# Swaps in a minibinder against TraR

The target is conjugal transfer protein TraR from Treponema sp.

Target sequence: MKKDFIEKQKQKLIELKNELLATINGHNEQVSDIAGVSEPGDEADIASQRIEGTLMNELGEQSTRRLNMINAALDRIEQNQYGICLLCEKPIPESRLEVLPYAPLCVDCQARQERRDR

Starting binder: SFLRRRLRRFFPGKDEAIDDLFDFLEENGIRMSRIEQLYFIRKMRHGSAADAVAFLSLFFPISDDDLFRLKAIIEAIQQ

Backbone model:
Amino acid sequence: MKKDFIEKQKQKLIELKNELLATINGHNEQVSDIAGVSEPGDEADIASQRIEGTLMNELGEQSTRRLNMINAALDRIEQNQYGICLLCEKPIPESRLEVLPYAPLCVDCQARQERRDR
Amino acid sequence: SFLRRRLRRFFPGKDEAIDDLFDFLEENGIRMSRIEQLYFIRKMRHGSAADAVAFLSLFFPISDDDLFRLKAIIEAIQQ
Repeated sequence: MKKDFIEKQKQKLIELKNELLATINGHNEQVSDIAGVSEPGDEADIASQRIEGTLMNELGEQSTRRLNMINAALDRIEQNQYGICLLCEKPIPESRLEVLPYAPLCVDCQARQERRDR
Repeated sequence: SFLRRRLRRFFPGKDEAIDDLFDFLEENGIRMSRIEQLYFIRKMRHGSAADAVAFLSLFFPISDDDLFRLKAIIEAIQQ
């Protein structure tokens, strides 16, 4: 797998990690600037964000799992194992990694795992 | 909805593709919190279609077949 692609993927994973941590910690001030909020009624929508922040505790397990997936993918980059399916050891297609940077399995192994978990 | 209004504002003339996106979100039971919507809008405005898909897939299970369909929908919005 090309070094330039892996470096691009590393940057994507770091950005996703920072965004996930921001959602977990409820740090909203920079996020509303990002969205360019300027319409009437936006204040009510911003107030709804604080209610959703209270729900973060109920989603903690899902957020932890997602953070672990990102960190595991970053560890695989560090170990020169990024883009290798954990089950069959074949390369994961770059097209799959573009839309799922943290994917641990190729399409076939992911589908096989989903059938077993049903 | 907040997300739909913002996307129409930032991507004028793309209402059909935006409607396709919301059909996709509803079909897959995707309901973003407000903070997730704000980050998604940032990905739509400043990232690639793949970046926006990767963000959504982090929070919501999306089948492999639907990942590339979602990417195409987002590409149509961003054009």

All structures and outcomes here are model predictions, untested by experiment.

1. What do the binder swaps R5E, A54V and F68Y do to the starting design? Computed binding goes down sharply, and the binder has no reliable placement. A54 in helix 4 had rested on target P101, and F68 in helix 5 on target S95 and V99, while R5 had no lasting partner. Valine's bulk or tyrosine's hydroxyl may fit this surface poorly.

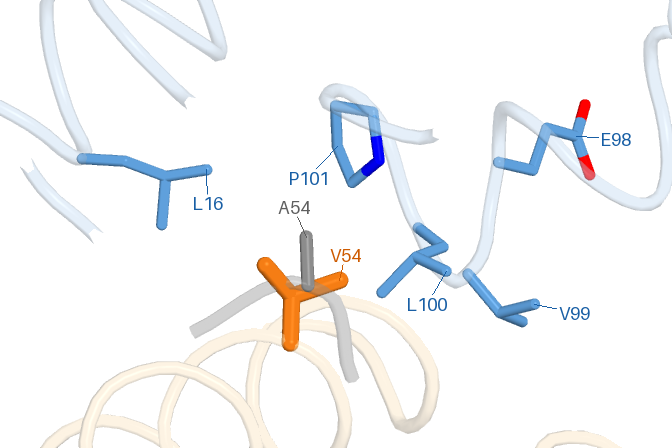
Binder swap A54V near target V99 and P101, with the old side chain gray, the new one orange and target residues blue. Only one of the repeated predictions is pictured each time, with dashes for its possible hydrogen bonds; the discussion ignores those that don't recur across predictions.

2. How does the starting design respond to I35Y, L38M, A54L and L58Y? The set is predicted to diminish binding greatly, leaving the docking uncertain. In helix 3, I35 had touched target T23, and L38 target V31 and A35. L58 in helix 4 had nestled among target L16, R66, I70 and Y102, so larger side chains there and at 54 could crowd the interface.

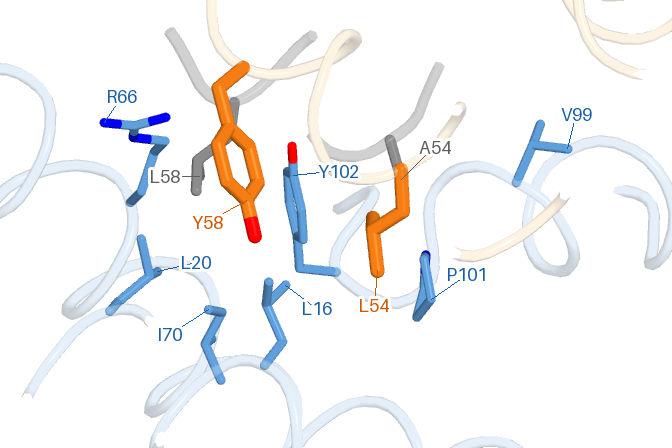
L58Y and A54L beside target L16, R66, I70, P101 and Y102.

3. What follows from R34Y, R42L, R45A and L58A? Computed binding falls steeply, with no dependable pose. Helix 3 gives up positive charge, including R34, which had formed a salt bridge with target D45, and R42, which lay against target I34. Alanine may also be too small to fill the space L58 occupied.

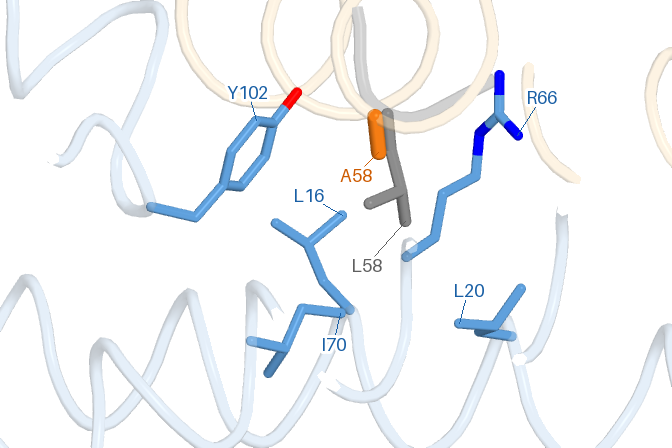
L58A, overlaid on the earlier design's pose, with target L16, R66, I70 and Y102.

4. What happens with S33H, L58E and F59T? They are predicted to diminish binding severely, and the complex is unresolved. Loop residue S33 had no stable contact, but F59 had covered target L20. A charge at 58 and a small polar residue at 59 probably suit this greasy patch badly.

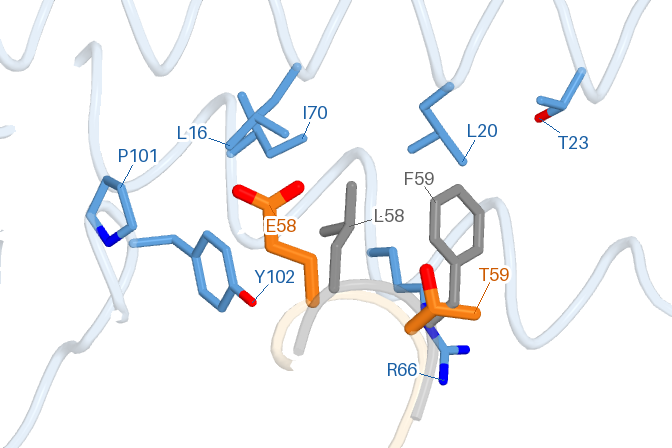
L58E and F59T, overlaid on the earlier design's pose, near target L16, L20 and R66.

5. Where do R9K, A54S and L67F take the design? Computed binding goes down, and the binder's position becomes unclear. R9 had no regular partner, whereas L67 in helix 5 had leaned on target V99 and L100. A rigid ring there, or a hydroxyl beside target P101, might disturb the nonpolar packing.

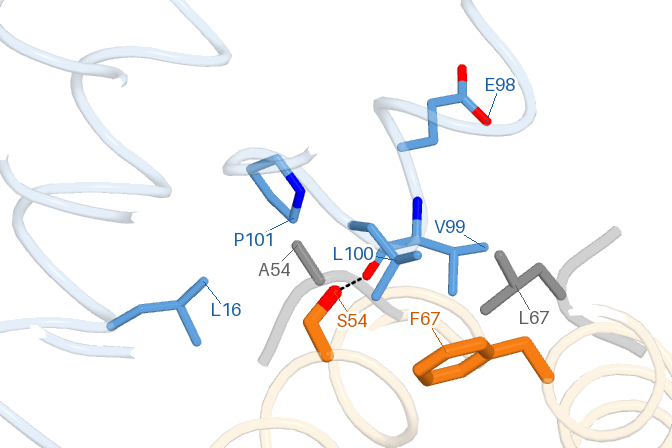
A54S and L67F with target V99, L100 and P101.

6. What is the effect of F2W, F10V and D64F? Computed binding drops heavily, without a trustworthy pose. In helix 1, F2 had only grazed target D42, and F10 made no lasting contact. D64 in helix 5 had paired with target R96, a salt bridge phenylalanine cannot form, which may contribute.

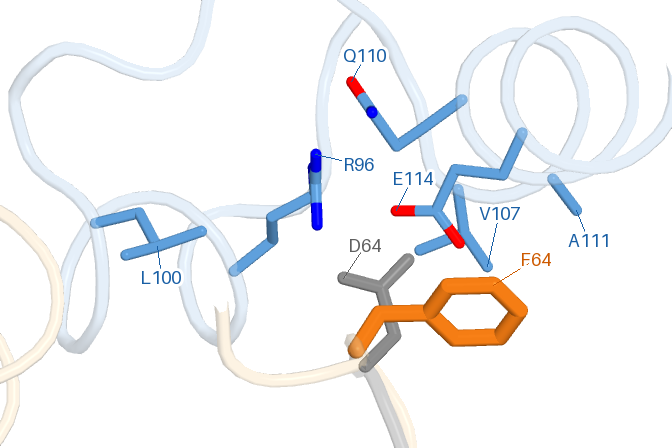
D64F near target R96 and V107.

7. How do Y39T, R42K and D64R fare? Together they are predicted to diminish binding greatly, and no clear docking emerges. Y39 in helix 3 had spread across target E19, A22, T23 and V31, a span threonine is unlikely to cover. Arginine at 64 could also repel target R96, while lysine preserves the charge at 42.

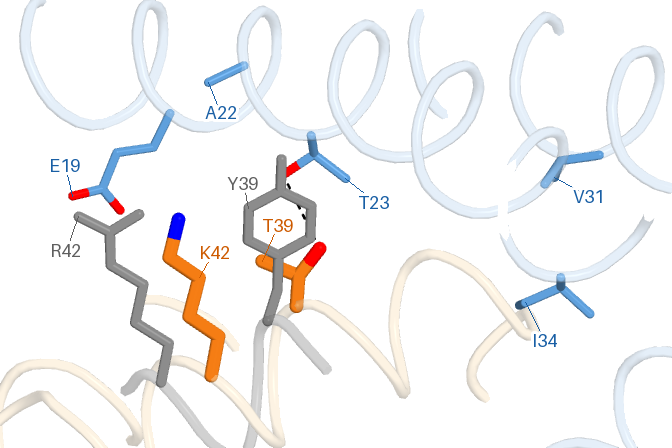
Y39T and R42K with target E19, A22, T23, V31 and I34.

8. What comes of R9Y, R34L, I35V and F59W? Computed binding goes far down, and the pose is in doubt. Leucine cannot reproduce R34's salt bridge to target D45, valine shortens the reach toward target T23, and tryptophan may be too broad beside target L20. The starting design remains the running best.

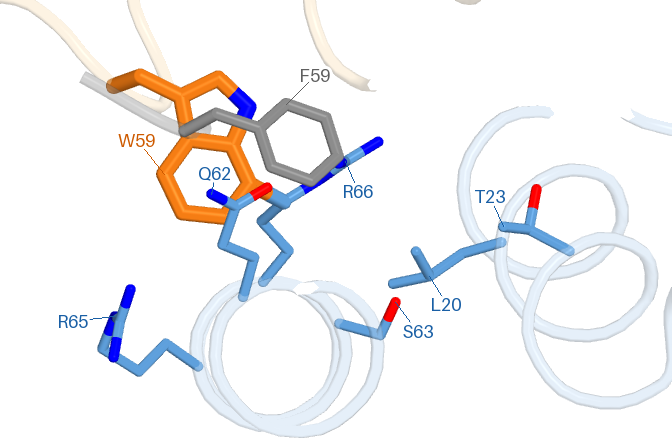
F59W near target L20, T23 and R66.

9. What do S33I, I35L and K43H bring? They are predicted to boost binding greatly, and all carry into the running best. L35 keeps target T23 and adds target A22 and I46, while I33 brushes target Q49. H43 replaces lysine's salt bridges to target E15 and E19 with packing on both and a hydrogen bond to E19. Elsewhere, binder R6 and R9 gain polar contacts with target V37 and E39 respectively, though binder K71 loses target E98. Closer packing along helix 3 may explain the gain, but no swap is tested alone.

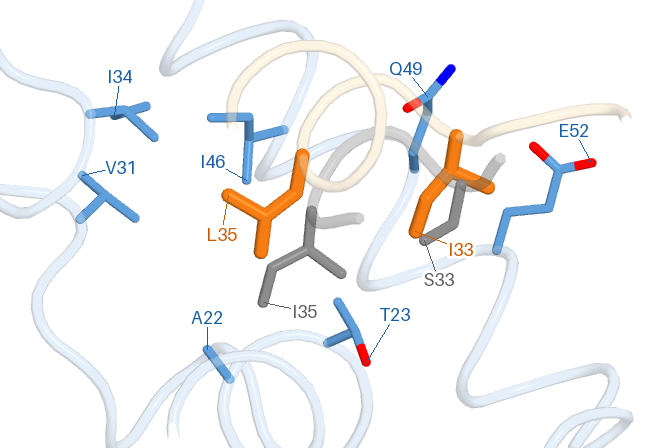
I35L and S33I with target A22, T23, I46 and Q49.

10. How does the running best respond to F10Y, R34N and F68I? Computed binding plunges, with no credible placement. R34 had lain against target D45 and I46, and asparagine lacks both its length and its charge. Isoleucine may also cover target S95 and V99 less well than F68's ring. F10 had only skimmed target G36 and V37.

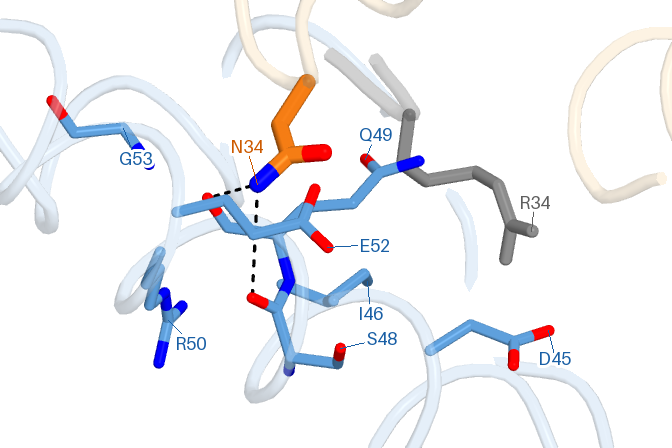
R34N beside target D45, I46 and Q49.

11. What changes with F2Y, L38V and H43K? The trio is predicted to diminish binding, and the binder shifts. K43 regains salt bridges to target E15 and E19, but Y2 lets go of target D42, and the shorter V38 loses target I34, D42 and I46. Binder R6 also leaves target V37 and E39. The restored charge pairs apparently cannot offset these losses.

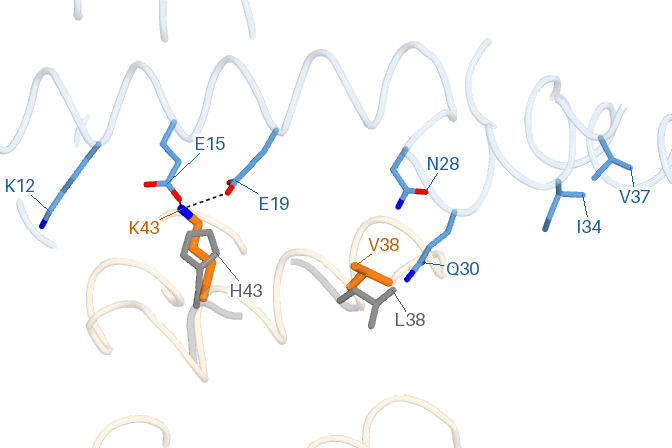
H43K and L38V with target E15, E19, I34 and V37.

12. What results from R34T, R45T and L58M? Computed binding goes down a long way, and the arrangement is uncertain. The threonines remove R34's salt bridge with target D45 and R45's hydrogen bond to the backbone of target G36. Methionine stays nonpolar, so the missing arginines may matter more, although their effects cannot be separated from its own.

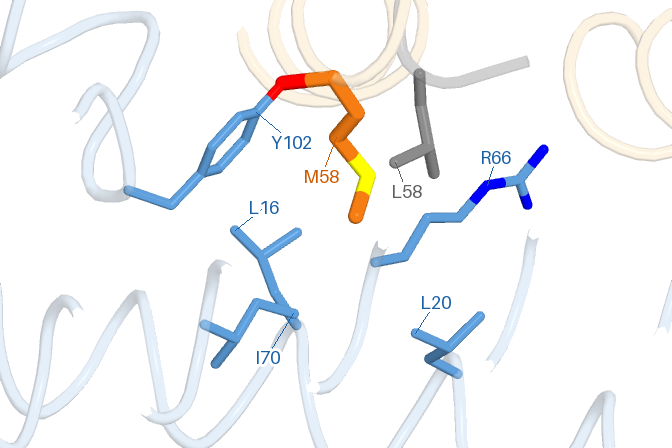
L58M among target L16, L20, R66, I70 and Y102.

13. How do E36L, I41A, L58K and D64P play out? They are predicted to diminish binding sharply, with no settled pose. E36 had scarcely met target T23, but alanine trims I41, which had pressed on target V37. Lysine brings positive charge near target R66, and proline removes the acid that paired with target R96. Any of these could contribute.

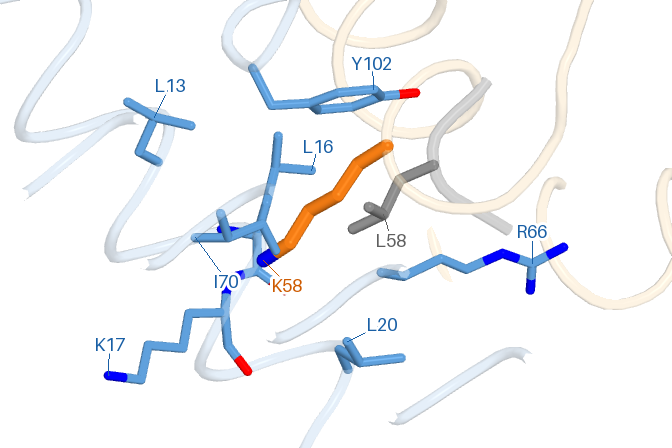
L58K, overlaid on the earlier design's pose, near target L16, R66, I70 and Y102.

14. What do R42K, S48T and L58V do? Computed binding goes up, and all three join the running best. V58 still sits against target L16, I70 and Y102, and binder F59 gains target E19. K42 retains the salt bridges R42 had by now formed with target E15 and E19, but loses target D33 and V37. Loop residue T48 has no steady partner. A compact branched side chain may suit 58, though the contacts do not clearly explain the gain.

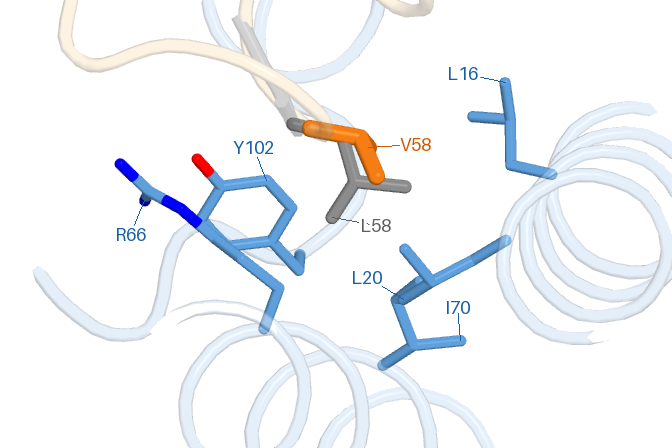
L58V with target L16, L20, R66, I70 and Y102.

15. What about F2Q, A54G and S57A? Computed binding falls a great deal, and the docking is unreliable. Glutamine replaces the ring that lay on target D42, and alanine removes S57's hydrogen bond to the backbone of target V99. Glycine strips away the methyl that met target P101 and may loosen helix 4.

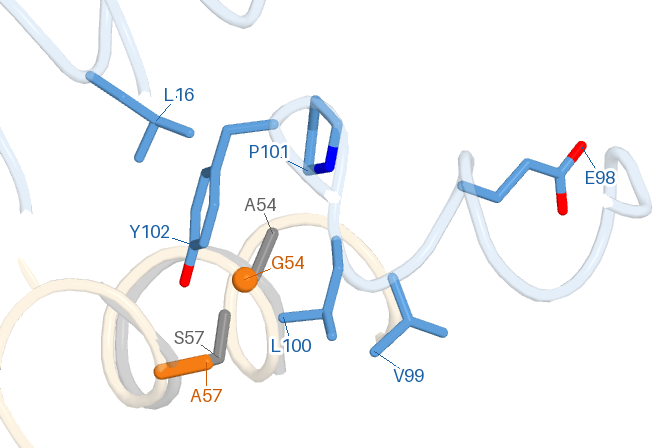
S57A and A54G near target V99, P101 and Y102.

16. How does the design fare with E36Q, G47R, V53A and D65R? The set is predicted to boost binding and is carried into the running best. Loop residue R47 forms a salt bridge with target E15 that glycine could not, and Q36 settles onto target T23 as binder L35 and Y39 leave it. A53 now only grazes target V99, which binder A54 picks up, and R65 has no stable contact. More positive charge plausibly suits this acidic surface, but the credit cannot be divided.

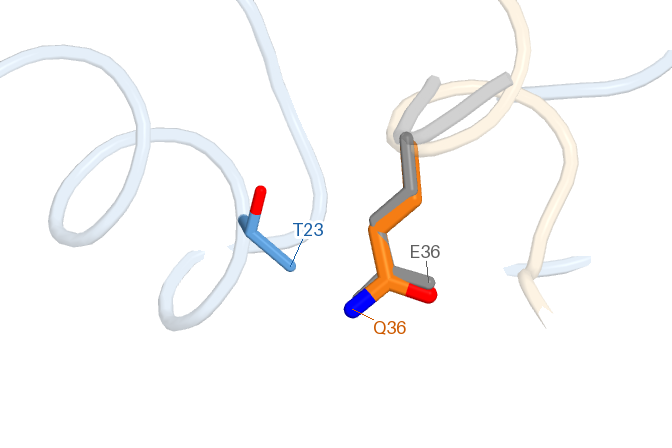
E36Q beside target T23.

17. What happens with I33Q, L35K, R47K and A50V? Computed binding goes down steeply, leaving no convincing pose. L35 had fitted among target A22, H27, N28 and I46, where a charge may be hard to bury. Valine could crowd target E98, which A50 touched, while lysine at 47 keeps the charge that paired with target E15. I33's contacts had been faint.

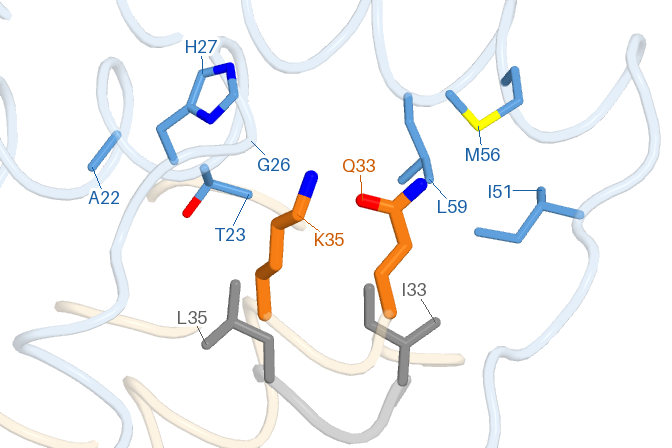
L35K and I33Q near target A22, T23, H27 and M56.

The best design overall comes from trial 16, combines the swaps of trials 9, 14 and 16, and is predicted to bind far better than the start.

Final binder: SFLRRRLRRFFPGKDEAIDDLFDFLEENGIRMIRLQQLYFIKHMRHRTAADAAAFLSVFFPISDRDLFRLKAIIEAIQQ

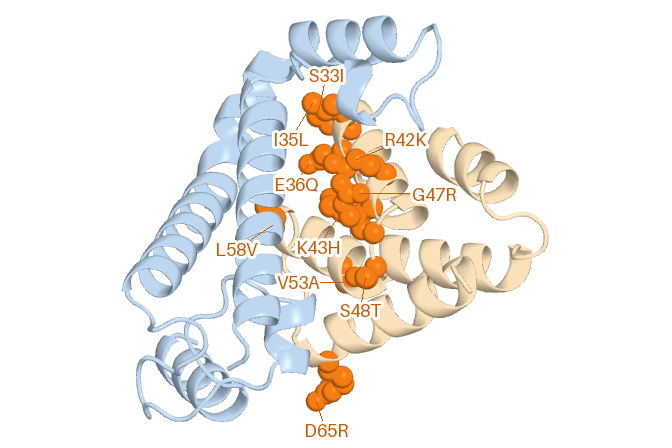
The final complex, with the target pale blue, the binder pale orange and side chains that differ from the start as orange spheres.

The predictions favor nonpolar packing bordered by complementary charges, with the caution that every swap came in a group. On the binder, that means leucine at 35 and 38 and tyrosine at 39 along target A22, I34 and I46. It also means alanine at 54 on target P101, valine at 58 with F55 and F59 over target L16 and L20, and L67 and F68 on target V99.

Around this packing, the predictions favor positive binder residues at 6, 9, 34, 42 and 47 facing target E39, D45, E15 and E19, with histidine at 43. Acidic binder D51 and D64 meet target K12 and R96. The swaps to avoid appear only in sets that lower computed binding: replacing R34, A54, F59, D64 or F68, shortening L38 or Y39, or putting a charge at 35 or 58.